# Antibody Fv mutations against a Chloroflexota MIP18 family-like domain-containing protein

Target sequence: MSIENAIADLTSRIQGASPDAVIRIKQRNSEEATIRVYAPADHESTIKEIVQPITLSLLTENDLDVQVLVYDIATSLPPEE

Starting Fv, numbered sequentially along each chain: VH: EVQLVESGGGLVQPGGSLRLSCVASGFTFRLDGMNWVRQAPGKGLEWLSYIGGGGTTTYYADSVKGRFTISRDNAKNSMYLQMNSLRAEDTAVYYCVRRNLVFFEGEPSQGEASWGQGTLVTVSS VL: DIVMTQSPLSLPVTPGEPASISCRSSQSVLSSGVNYLDWYLQKPGQSPQLLIYLASRRDSGVPDRFSGSGSGTDFTLKISRVEAEDVGVYYCMQRRSGYTFGQGTRLEIK

All structures and binding outcomes here come from computation, and none has been measured.

## Heavy-chain L31D + light-chain R57W

This pair is predicted to weaken binding sharply. In the starting design, heavy-chain L31 (CDR-H1) lies against A8 and T11 on a target helix and hydrogen-bonds to target Q15 through the backbone. Light-chain R57 (CDR-L2) rests on target L77.

The variant has no reliable pose, so its contacts are unknown. Burying aspartate on a largely nonpolar patch could be costly, but the bulky tryptophan may also be responsible.

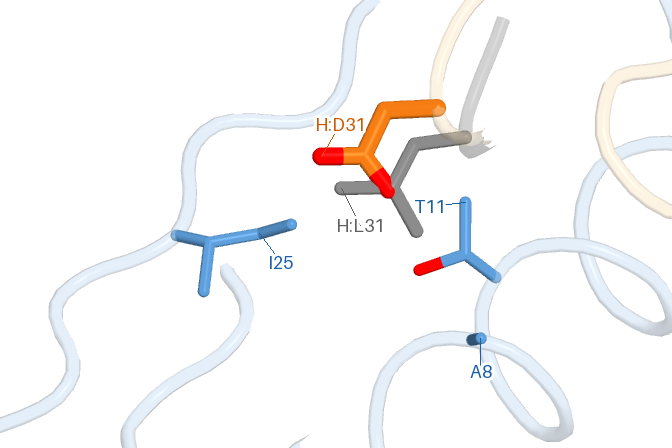
Heavy-chain L31D overlaid on the earlier pose near target A8, T11 and I25, with the old side chain gray, the new one orange and target residues blue. Each close-up shows one of several predicted models, with close polar atoms joined by dashes; the description keeps to bonds found in a majority of the models.

## Heavy-chain L101N + light-chain Y36F

Predicted affinity after these mutations is much lower. Heavy-chain L101 (CDR-H3) normally packs against target D20 and makes a backbone hydrogen bond with target I23. Light-chain Y36 (CDR-L1) only grazes target D20, P40 and I73.

Again the complex cannot be placed with confidence. Asparagine gives up leucine's nonpolar surface and phenylalanine gives up a hydroxyl, and either loss could matter.

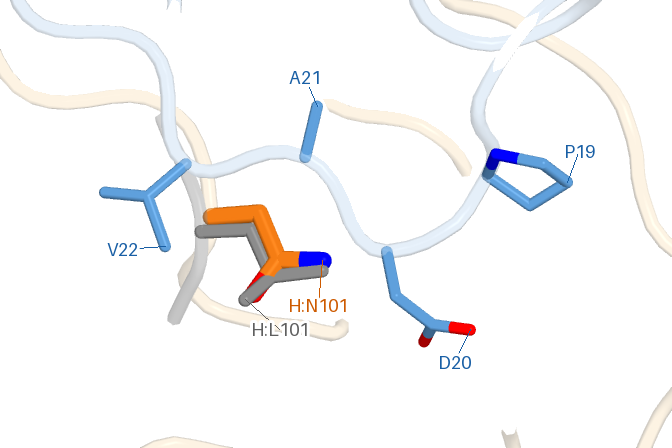
Heavy-chain L101N beside target P19, D20, A21 and V22.

## Heavy-chain E112D + light-chain R57K

Here the modelled outcome is a decline in binding. Heavy-chain E112 (CDR-H3) sits near another negative charge, target E80, and aspartate keeps that charge. Lysine keeps the positive charge of light-chain R57 but offers less reach and no flat guanidinium group beside target L77. With no dependable pose, these remain possible explanations, and the starting sequence is still the working design.

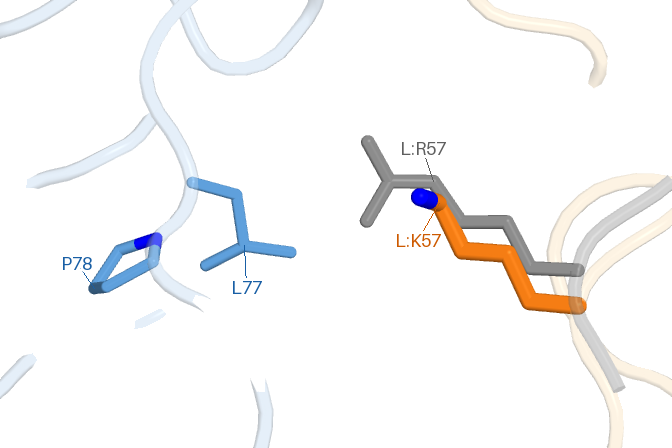
Light-chain R57K near target L77 and P78.

## Heavy-chain E112R + light-chain L54Y

This variant shows greatly improved predicted binding. Heavy-chain R112 packs against target E80 and forms a salt bridge with it, replacing a likely repulsion with an attraction. In CDR-L2, light-chain L54 hardly reached target L77, whereas the larger tyrosine packs against it. Light-chain Y36 also settles onto target D20.

Both mutations make chemical sense, though their shares of the gain cannot be separated. Both enter the working design.

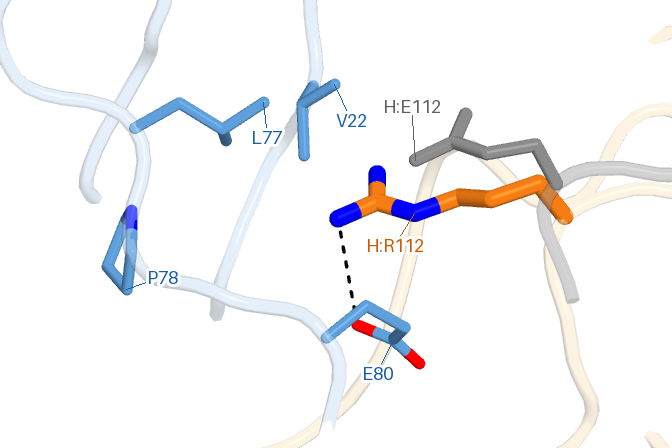
Heavy-chain E112R with target V22, L77, P78 and E80.

## Heavy-chain G33Q + G52L

Computed against the working design, this pair is positive for binding. Heavy-chain G52 (CDR-H2) had no steady contact, and leucine now reaches target Q15. Heavy-chain residue 33 (CDR-H1) stays marginal, brushing target P19 instead of Q15. Elsewhere, heavy-chain V102 gains packing on target I25 while heavy-chain F103 loses it on target R24.

Filling empty space with leucine is a plausible source of the gain, although the glutamine may contribute. Both are carried forward.

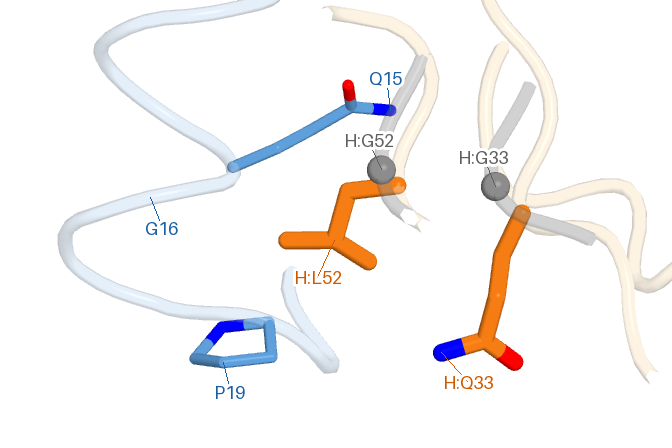
Heavy-chain G52L and G33Q near target Q15, G16 and P19.

## Heavy-chain V102I + light-chain L30P

With these mutations, binding is expected to weaken. Heavy-chain V102 (CDR-H3) packs against target T11, I23 and I25, but isoleucine keeps only T11, suggesting that the extra carbon fits poorly between helix and strand. Heavy-chain R112 also ends up near the like-charged target R24. Light-chain residue 30 (CDR-L1) has no steady contact either way, though proline could reshape its loop.

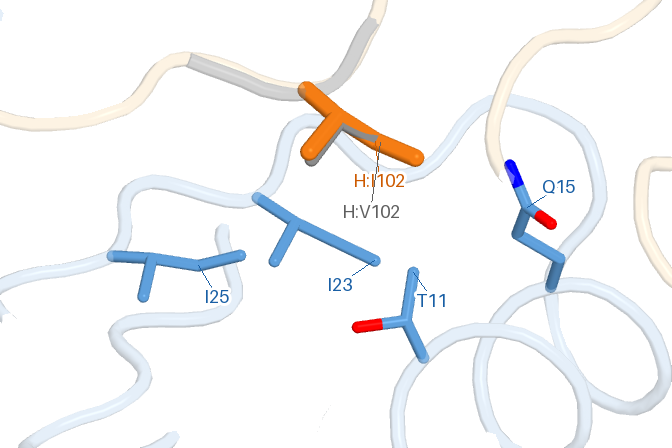
Heavy-chain V102I among target T11, Q15, I23 and I25.

## Heavy-chain R112A + light-chain Y54L

This combination weakens predicted binding. Alanine loses the salt bridge to target E80. Light-chain Y54, which now packs on both I73 and L77 of the target, reverts to a leucine that only skims L77. Light-chain D59 is no longer close to the like-charged target E80, but any relief seems too small to offset those losses.

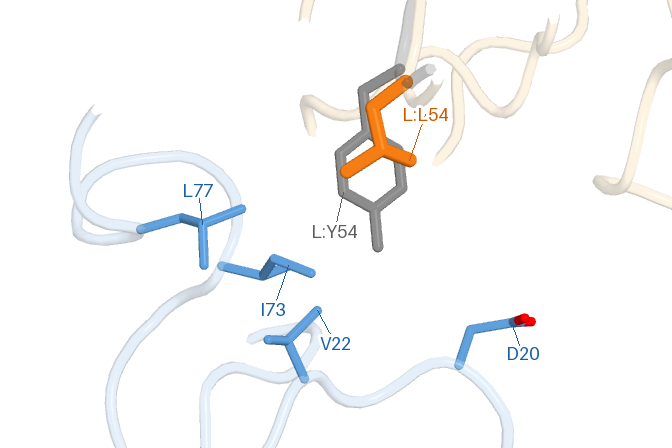
Light-chain Y54L near target D20, V22, I73 and L77.

## Heavy-chain L101F + S109G

Predicted affinity falls steeply, and no trustworthy pose emerges. Phenylalanine may be too bulky where heavy-chain L101 meets target D20. Heavy-chain S109 makes only glancing contact with target E80, but glycine there could loosen CDR-H3.

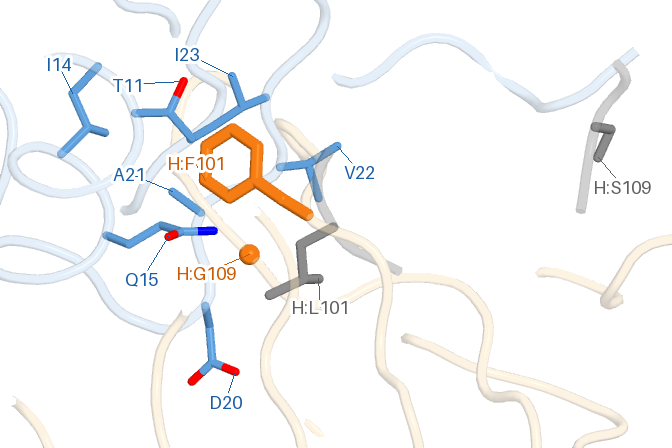
Heavy-chain L101F and S109G overlaid on the earlier pose, with target T11, Q15 and D20 through I23.

## Heavy-chain R112F + light-chain Y54L

The computed result is a large decline, with no reliable pose. Phenylalanine cannot form a salt bridge to target E80, and leucine presumably gives up the tyrosine's packing again. This variant differs from heavy-chain R112A + light-chain Y54L only at heavy-chain 112, so a bulky aromatic appears less tolerable there than alanine.

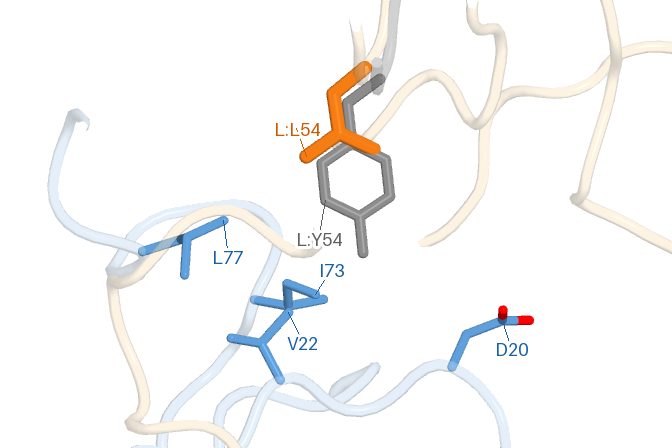
Light-chain Y54L overlaid on the earlier pose beside target D20, V22, I73 and L77.

## Heavy-chain G54D + R99Q

This variant shows essentially unchanged predicted binding. Heavy-chain residue 54 (CDR-H2) just brushes target S12 as either glycine or aspartate. Glutamine at heavy-chain 99 (CDR-H3) loses the salt bridge to target D20, and the bridge from heavy-chain R112 to target E80 disappears too.

The contacts do not explain the flat result, which cautions against treating any one salt bridge as essential. Neither mutation is kept.

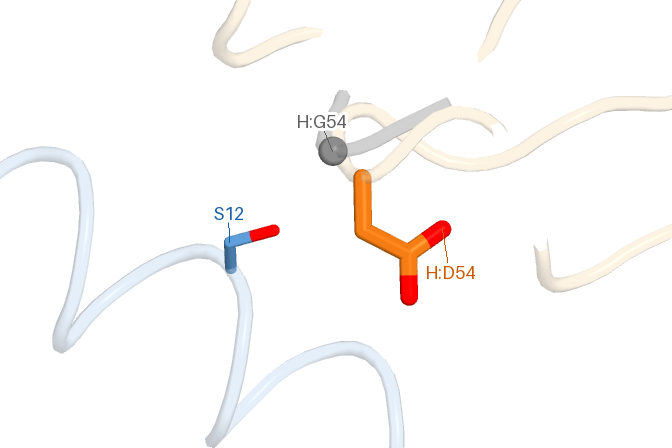
Heavy-chain G54D beside target S12.

## Heavy-chain L101M + light-chain Y36S

Relative to the working design, this pair computes as negative for binding. Methionine preserves both the packing on target D20 and the backbone bond with target I23. Serine, however, scarcely reaches D20, where light-chain Y36 had packed. Light-chain Y54 gains a hydrogen bond to that target residue's backbone, apparently without compensating. Losing the aromatic ring is the more visible cause, but methionine is not cleared.

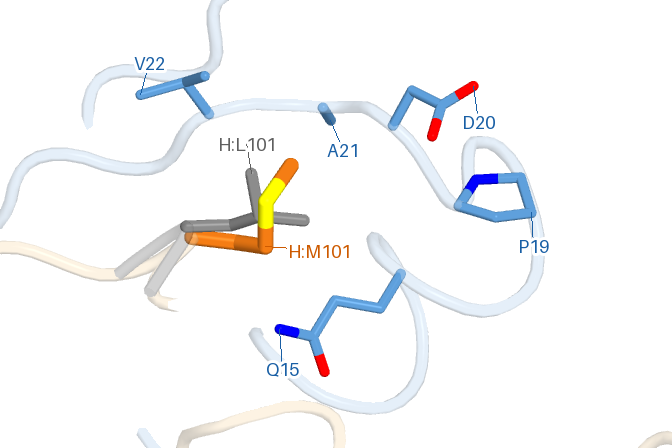
Heavy-chain L101M with target Q15 and P19 through V22.

## Heavy-chain L31F + light-chain Y54M

When these are introduced, binding is expected to improve. Heavy-chain F31 keeps the packing on target A8 and T11 and the backbone bond to Q15, and its ring may cover the helix better. Light-chain M54 holds target I73 but lets go of L77.

Heavy-chain L52 gains packing on target P19, as does light-chain Y53 on target E80. Meanwhile, heavy-chain R30 loses its hydrogen bond to target N5, and light-chain S32 and V34 lose packing on target P40 and I73, respectively. These mixed shifts single out neither mutation. Both join the working design.

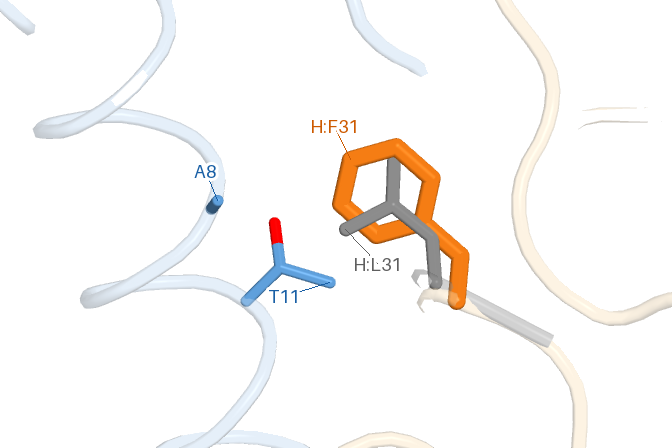
Heavy-chain L31F against target A8 and T11.

## Heavy-chain F103Y + F104L

These CDR-H3 mutations reduce predicted binding. Tyrosine at heavy-chain 103 retains the packing on target V22 and the backbone bonds with I23 and I25, and adds packing on R24. Leucine at heavy-chain 104 still meets target I25. No contact is lost to explain the decline, though leucine may cover I25 less well than a ring does.

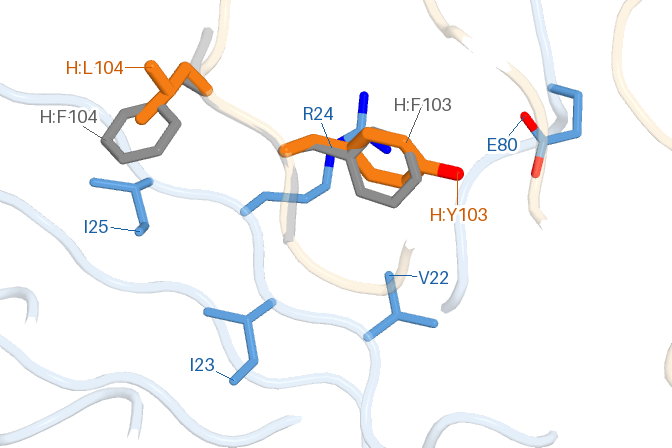
Heavy-chain F103Y and F104L with target V22 through I25 and E80.

## Heavy-chain L52G + L101G

Modelled affinity is greatly reduced. Removing the two leucines strips away packing on target P19 and D20, respectively. Heavy-chain G101 still makes the backbone bond with target I23, so that bond seems unable to make up for the missing side chains. Glycine may also make the loops more flexible.

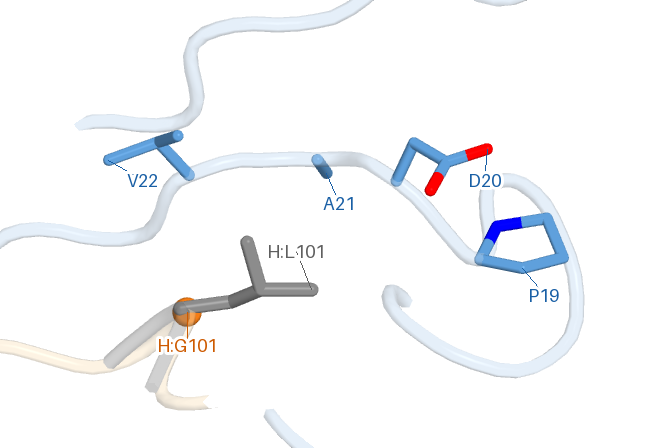
Heavy-chain L101G near target P19, D20, A21 and V22.

## Heavy-chain L101A + light-chain Y99F

The predicted outcome is weaker binding. Alanine keeps the backbone bond with target I23 but is too short to pack on D20. Light-chain residue 99 (CDR-L3) loses its faint contact with target D20, and heavy-chain R99 loses its salt bridge there. Together, the mutations probably leave this target loop less well held.

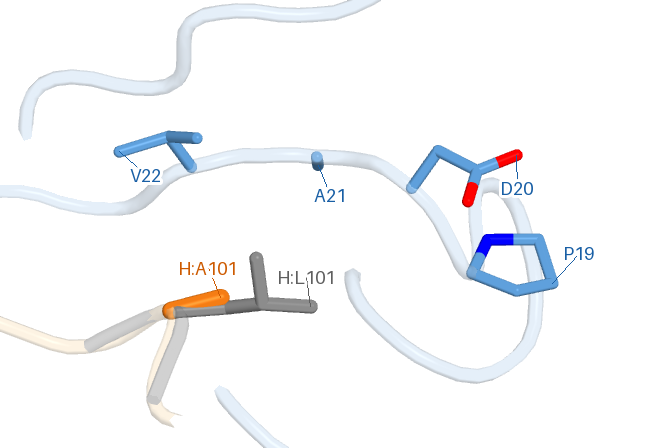
Heavy-chain L101A next to target P19, D20, A21 and V22.

## The resulting design and what the target favors

The best design carries heavy-chain L31F + G33Q + G52L + E112R and light-chain L54M. Its interface is confidently modelled, and it is predicted to bind far better than the starting Fv.

Final sequence: VH: EVQLVESGGGLVQPGGSLRLSCVASGFTFRFDQMNWVRQAPGKGLEWLSYILGGGTTTYYADSVKGRFTISRDNAKNSMYLQMNSLRAEDTAVYYCVRRNLVFFEGEPSQGRASWGQGTLVTVSS VL: DIVMTQSPLSLPVTPGEPASISCRSSQSVLSSGVNYLDWYLQKPGQSPQLLIYMASRRDSGVPDRFSGSGSGTDFTLKISRVEAEDVGVYYCMQRRSGYTFGQGTRLEIK

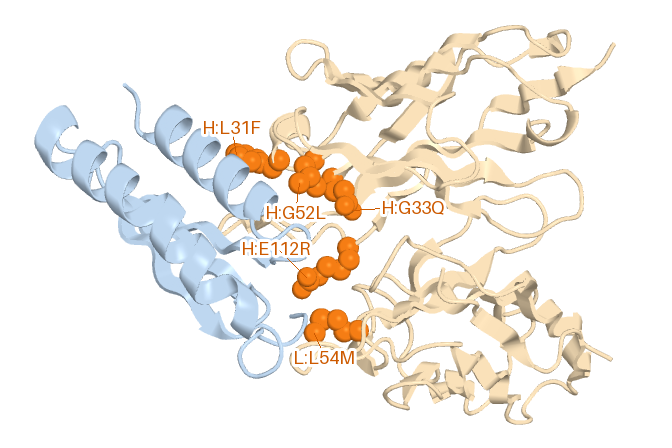
The final complex, with the target pale blue, the binder pale orange and side chains that differ from the start as orange spheres.

Since all mutations came in pairs, preferences at single positions are inferences. The predictions favor a CDR-H3 whose backbone pairs with the target strand at I23 and I25, using heavy-chain L101, F103 and E105, with compact V102 and aromatic F104 packing alongside. Every variant that replaces heavy-chain L101 fares worse.

Around that core, they favor nonpolar side chains: heavy-chain F31 on target A8 and T11, heavy-chain L52 on target P19, and light-chain M54 on target I73. Light-chain Y36 covers target D20, and light-chain R57 lies along target L77.

The target's acidic residues suit positive partners, with heavy-chain R99 and light-chain R95 at D20 and heavy-chain R112 at E80, although one variant tolerates losing two of these bridges. The predictions argue against aspartate at heavy-chain 31, acidic or bulky aromatic residues at heavy-chain 112, and trimming the side chains that cover target P19 and D20.